Designing a minibinder against an MmcQ/YjbR family protein

The target is an MmcQ/YjbR family DNA-binding protein from Hyphomicrobiales.

Target sequence: MTPEDVRRIALELPAATEKSHFGKPDFRVRDRVFATLPEDGNAVVKLTRDQQEMMCAAEPAVFRPVDGGWGKQGWTLVMLAVADEKTLRSVLVTVWRNTAPATLRKAFDLAGGGNRIDVGQRN

Starting binder: MKIELLDEERRIYRATVPFEVGDEDYLVVIDARPDEDDEDKAYVEVRLIDPDGNVAYDAADVVDAPVDEEMVEEVAEFWIDYFDFLIRN

This is the structural model for those sequences.
């Protein structure tokens, strides 16, 4: 996958917006950042600490914590060169859900979760 | 850094952190209060003020911790580390 794939998928999510500071794009819902694009051709996403631990253990070639204080807050590097589209979509939905206001998240879940893989699920 | 309790009843805090990168003086301003969806969480707003007084960066976040002075200090340290990286790279 590429940074452009991240932009495409992130901006499909409800109320998602893009801002750029110091030449670095980030993606937001209600001005809360859920993903960024550093200049290295990868992505950084805001997972919960539990999600970070689980995903980094399951797929260490794709996910690893960002160094320093970022990593301690759940920010996780996504190795785009080795990530497939299914994995990228899943993590972007996950971090959008973590970040979106409860009302918006609930509306998204009632509409089928934004992915056909979730079509059979009701919450 | 300077941490102020702006409103004791609403538990609104502000951290103001002078921050230097190279020869340039920035200011980091963080406002924190209980999240309106979950009072055990903190709604945080951050601004980076450049040497000309313009807002060079702003964002919001929800932190999974109740608002207090220690939480605000930790959040401020995180944003300083982030801005140091963002500006130098």
């Amino acid at each position: 996958m590429t940074p452009e794939d991240v932009r495409r998928i992130a901006l499909e999510l409800p109320a998602a917006t893009e801002k750029s500071h110091f030449g670095k794009p980030d993606f937001r819902v209600r001005d809360r950042v859920f993903a960024t694009l550093p200049e290295d051709g990868n992505a950084v996403v805001k997972l919960t600490r539990d999600q970070q631990e689980m995903m980094c253990a399951a797929e260490p070639a794709v996910f690893r914590p960002v160094d320093g204080g970022w990593g301690k807050q759940g920010w996780t590097l996504v190795m785009l060169a080795v990530a497939d589209e299914k994995t990228l979509r899943s993590v972007l939905v996950t971090v959008w859900r973590n970040t979106a206001p409860a009302t918006l998240r609930k509306a998204f879940d009632l509409a089928g979760g934004g992915n056909r893989i979730d079509v059979g699920q009701r919450n | 850094m300077k941490i102020e309790l702006l409103d004791e009843e609403r538990r609104i805090y502000r951290a103001t952190v002078p921050f230097e990168v190279g020869d340039e003086d920035y200011l980091v301003v963080i406002d924190a209060r209980p999240d309106e969806d979950d009072e055990d969480k903190a709604y945080v707003e951050v601004r980076l003020i450049d040497p000309d007084g313009n807002v060079a960066y702003d964002a919001a976040d929800v932190v999974d911790a109740p608002v207090d002075e220690e939480m605000v200090e930790e959040v401020a340290e995180f944003w300083i580390d982030y801005f140091d990286f963002l500006i130098r790279n």

Every structure and change in binding described here is computed by a predictive model rather than measured.

1. How would you characterise the effect of Leu86 to Trp, in the binder's helix? The starting design has no reliable placement on the target, so Leu86 has no known partners. Prediction: unfavourable, binding suffers. The mutant cannot be placed either, leaving the decline unexplained. The start remains the working design.

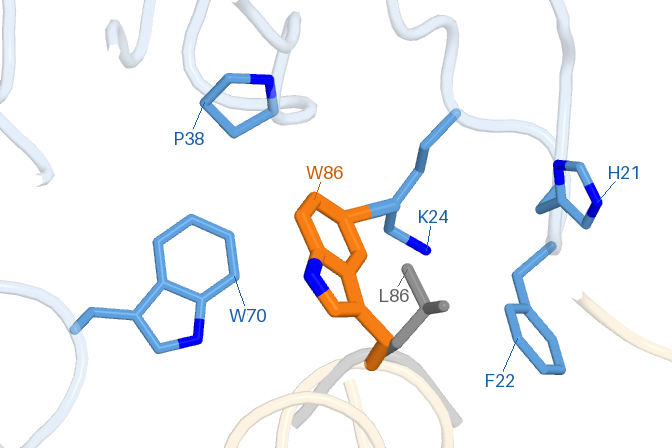
Leu86 to Trp near target Phe22 and Lys24, with the old side chain grey, the new one orange and target residues blue. In every panel, a dashed line is a polar contact in that particular model; only those that persist from model to model count as bonds in the text.

2. What would you anticipate from Phe78 to Asn, another binder helix position with no assignable contacts? Prediction: an improvement. The binder now settles on the target, with Asn78 against target Gly69 and making a backbone hydrogen bond to target Trp70. A smaller side chain may let the helix approach more closely. This becomes the working design.

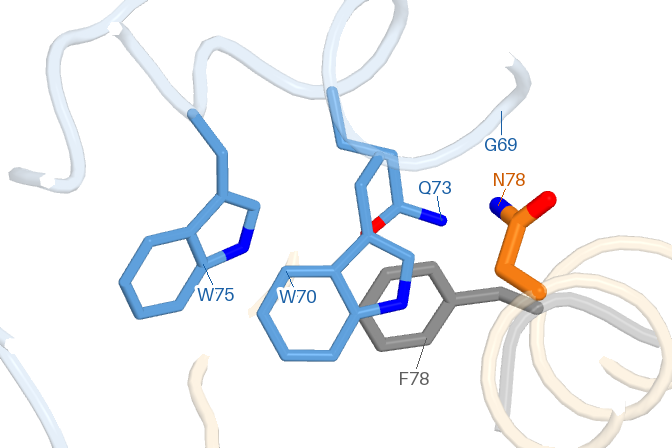
Phe78 to Asn beside target Gly69 and Trp70.

3. True or false: would Asn78 to Arg with Tyr82 to Pro outperform the working design? Both helix residues touch target Trp70, and Asn78 also meets target Gly69. Prediction: false, it underperforms, with no dependable binding arrangement. Proline may disrupt the helix, or arginine may crowd the contact.

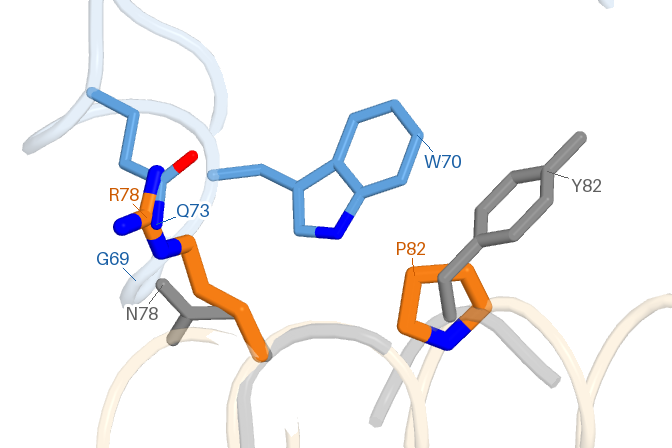
Asn78 to Arg and Tyr82 to Pro, overlaid on the earlier pose beside target Gly69 and Trp70.

4. What is the effect of Ala59 to Val, Ala60 to Ser and Asn89 to Gln? In the binder's fifth strand, Ala59 grazes target Arg28, Asp31 and Val33, and Ala60 pairs backbones with target Asp31. Terminal Asn89 brushes target Lys24. Prediction: unfavourable, binding weakens. The placement becomes uncertain. Branched valine may hinder strand pairing, but no substitution is isolated.

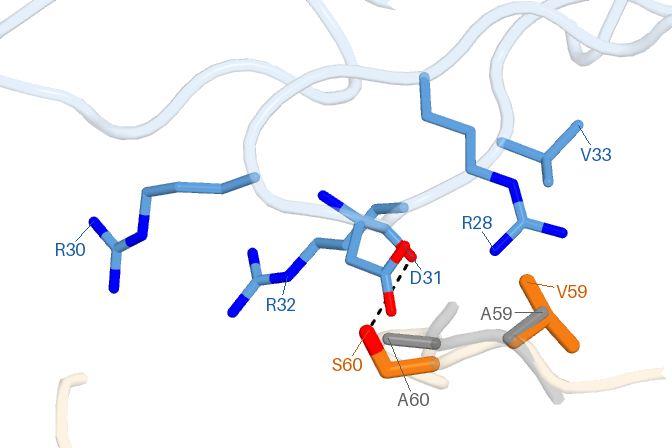
Ala59 to Val and Ala60 to Ser near target Arg28, Asp31 and Val33.

5. What would you expect from Ala59 to Lys alone, at that light contact with target Arg28, Asp31 and Val33? Prediction: a steep decline. No convincing complex emerges. There is probably little room beside the paired backbones, and target Arg28 may repel the added positive charge.

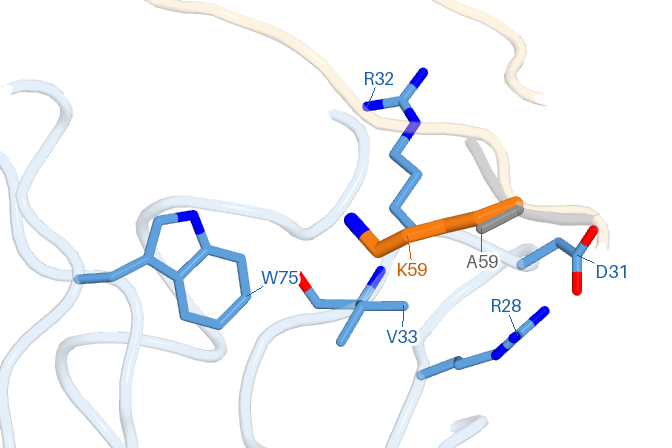
Ala59 to Lys, overlaid on the earlier pose near target Arg28, Asp31 and Val33.

6. True or false: would Ala56 to His, Asp58 to Gln and Ala60 to Val beat the working design? These strand residues make backbone hydrogen bonds to target His21, Arg28 and Asp31, respectively. Ala56 also touches target Phe22, and Asp58 lies near the like-charged target Asp31. Prediction: false, the two tie. Those bonds persist, the like-charge pairing disappears, Val60 meets target Asp31 and Arg32, and binder Asp61 gains a salt bridge to that arginine. Backbone bonding may matter more here than side chains. The mutant is set aside.

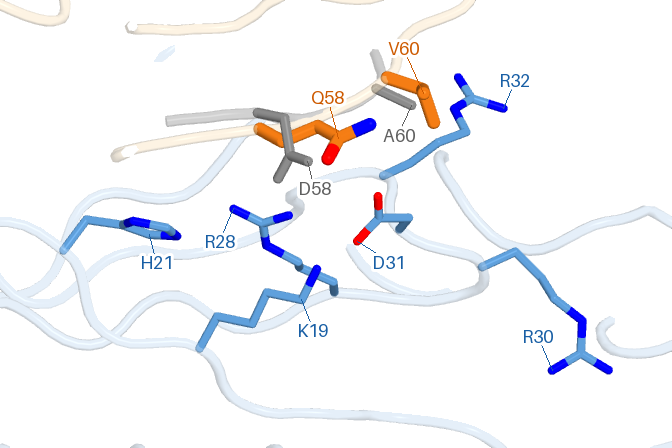
Asp58 to Gln and Ala60 to Val beside target Arg28, Asp31 and Arg32.

7. How does Ala56 to Arg affect binding, given the alanine's contacts with target His21 and Phe22? Prediction: neutral, binding is about the same. Arginine still lies against Phe22 but lacks the backbone bond to His21, suggesting that bond is dispensable. Alanine stays.

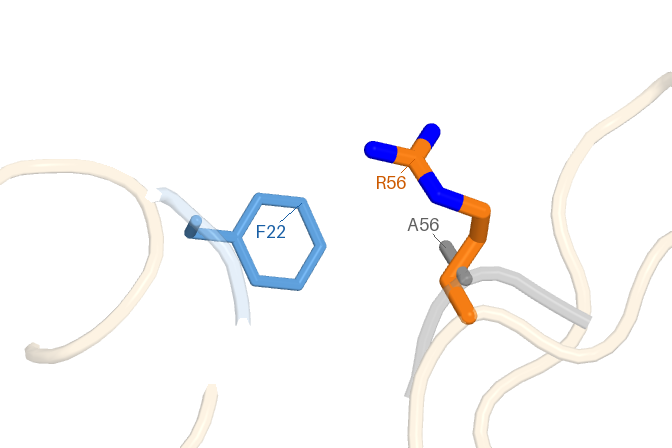
Ala56 to Arg beside target Phe22.

8. What would you anticipate from Asp61 to Trp, replacing a strand residue that forms a salt bridge with target Lys46? Prediction: a large decline. The binder loses its defined placement. Lost charge pairing, the bulky indole ring or both could be responsible.

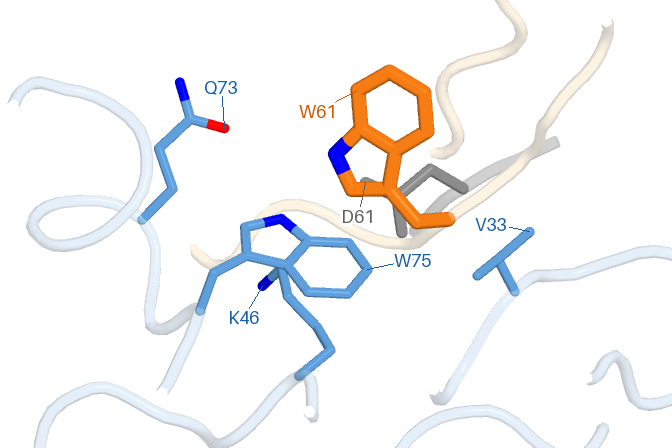
Asp61 to Trp near target Val33, Lys46 and Trp75.

9. True or false: would Asp61 to Asn with Tyr82 to Met do better than the working design? The old residues contact target Lys46 and Trp70, respectively. Prediction: false, they come out level. Asn61 only skims target Val33, Lys46 and Trp75, while Met82 preserves the Trp70 contact. The salt bridge appears expendable here, pointing towards bulk as tryptophan's problem at position 61. Neither substitution is kept.

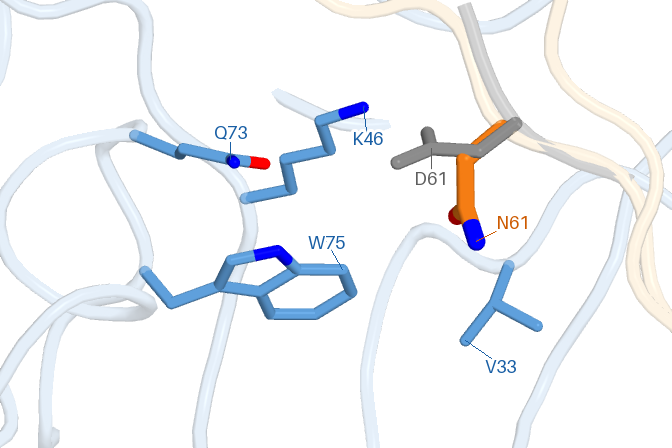
Asp61 to Asn near target Val33, Lys46 and Trp75.

10. How would you judge Asp37 to Glu with Phe85 to Tyr? Asp37, in a binder loop, has no consistent partner, and helical Phe85 just reaches target Lys24. Prediction: favourable, binding improves. Glu37 rests on target Pro101 and hydrogen-bonds to the backbone of target Ala102, plausibly through its extra reach. Tyr85 meets target Trp70, and binder Asp81 bonds to the backbone of target Gly69. Either substitution could supply the gain, and both carry forward.

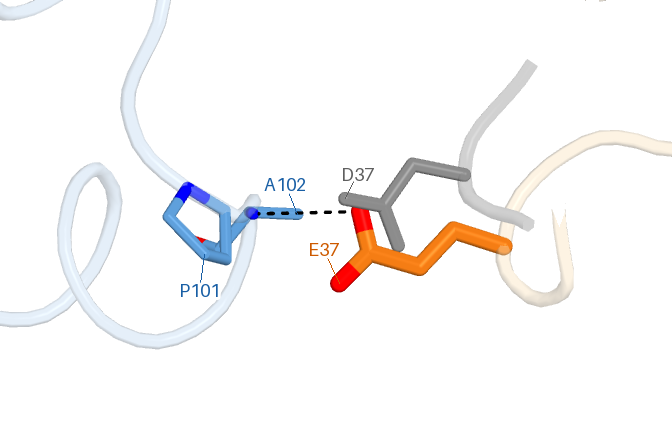
Asp37 to Glu beside target Pro101 and Ala102.

11. What would follow from Tyr57 to His, Ala59 to Asn and Asp81 to Leu? Tyr57 leans on target His21, Ala59 grazes target Arg28, Asp31 and Val33, and Asp81 bonds to target Gly69. Prediction: a sharp decline, with no trustworthy docked structure. Leucine cannot make that side-chain bond, and position 59 is again enlarged, although the effects cannot be separated.

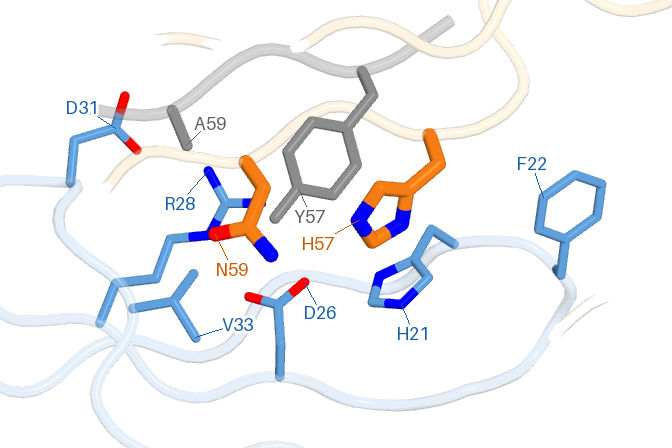
Tyr57 to His and Ala59 to Asn near target His21, Arg28 and Val33.

12. True or false: would Glu37 to Asp, Asp61 to His and Tyr82 to Phe outperform the working design? Glu37 holds target Pro101 and Ala102, Asp61 pairs with target Lys46, and Tyr82 touches target Trp70. Prediction: false, it falls short. His61 and Phe82 both meet Trp70, but Asp37 scarcely reaches its partners, and the Lys46 bridge and binder Asp81's bond disappear. New contacts with target Arg32 and Val33 apparently cannot compensate.

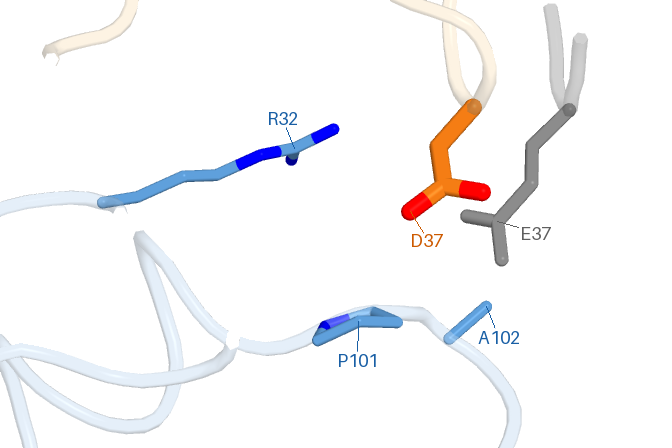
Glu37 to Asp near target Arg32, Pro101 and Ala102.

13. What does Leu86 to Met do, now that this helix residue lies against target Phe22 and Lys24? Prediction: neutral, binding is essentially unaltered. Methionine, similarly sized and hydrophobic, keeps both contacts. Elsewhere, bonds gained to target Arg32 and Thr103 may offset binder Ala56 leaving target Phe22. Leucine is retained.

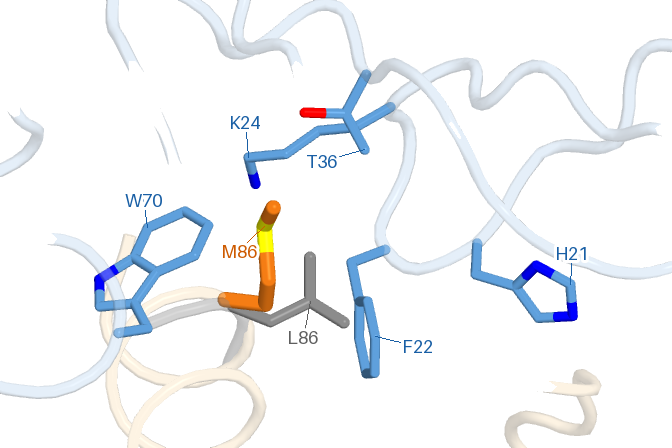
Leu86 to Met beside target Phe22 and Lys24.

14. What would you expect from Tyr57 to Phe, where the binder's strand meets target His21? Prediction: essentially no change. Phenylalanine makes the same contact, so the hydroxyl probably contributes little. The working design is unchanged.

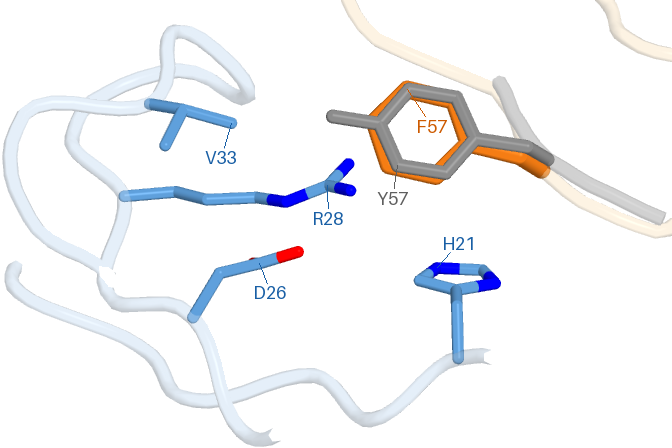
Tyr57 to Phe near target His21, Asp26 and Arg28.

15. True or false: would Ala76 to Val, at a helix position without lasting target contact, beat the working design? Prediction: true, it does better and is adopted. Valine has no steady partner either. Binder Asp35 gains a salt bridge to target Arg32 and binder Glu37 bonds to target Thr103, while binder Asp58 loses a bridge to target Lys19. Valine may adjust the binder's internal packing, but the contacts offer no direct explanation.

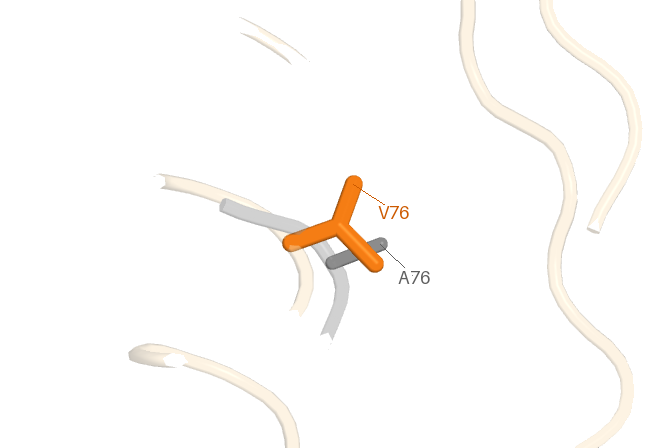
Ala76 to Val, with no target residue close enough to draw.

16. How would you characterise Tyr43 to Glu, Tyr57 to Phe and Asp61 to Glu together? Tyr43, in the binder's fourth strand, touches target Arg32, Tyr57 meets target His21, and Asp61 pairs with target Lys46. Prediction: favourable, binding strengthens. Glu43 forms a salt bridge with Arg32, Phe57 keeps its contact, and Glu61 both bridges to and lies along Lys46. Binder Trp79 reaches target Trp70, although bonds to target Thr103 and Arg105 are lost. Since Phe57 alone is neutral in mutant 14, the glutamates are the likelier contributors. All three are kept.

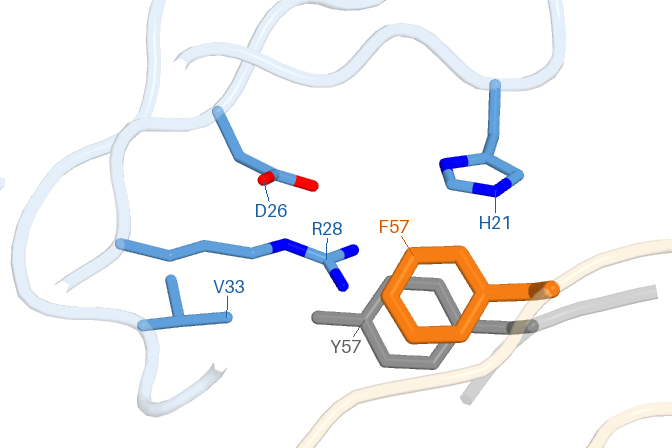
Tyr57 to Phe in the combined mutant, beside target His21 and Arg28.

Mutant 16 is the best design overall, with a confidently modelled interface and far better predicted binding than the start. It carries Asp37 to Glu, Tyr43 to Glu, Tyr57 to Phe, Asp61 to Glu, Ala76 to Val, Phe78 to Asn and Phe85 to Tyr.

Final binder: MKIELLDEERRIYRATVPFEVGDEDYLVVIDARPDEEDEDKAEVEVRLIDPDGNVAFDAAEVVDAPVDEEMVEEVVENWIDYFDYLIRN

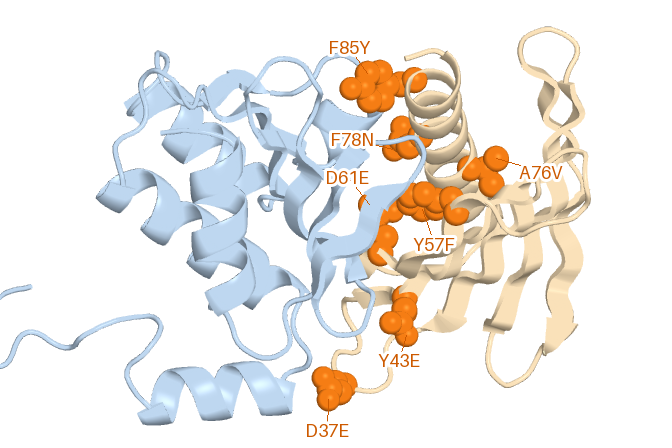
The final complex, with the target pale blue, the binder pale orange and side chains that differ from the start as orange spheres.

What, then, does this target want? The predictions favour a binder strand that bonds through its backbone at positions 58 and 60 to target Arg28, Asp31 and Val33, with small Ala59 between them and Phe or Tyr at 57 against target His21. They favour acids facing the target's basic residues: binder Asp35 and Glu43 at target Arg32, binder Glu61 at target Lys46, and binder Asp64 at target Arg49. At binder position 37, glutamate reaches target Pro101 and Ala102 better than aspartate.

Along the binder's helix, they favour Val76, compact Asn78 beside target Gly69, and Trp79 with Tyr82 against target Trp70. Binder Tyr85, Leu86 and Ile87 supply largely nonpolar cover for target Phe22 and Lys24.

The clearest things to avoid are lysine at 59 and tryptophan at 61. Tryptophan at 86 also fares worse, though it is tried only in the starting design. Other enlargements at 59, arginine at 78 and proline at 82 are suspect on the evidence of combined substitutions alone.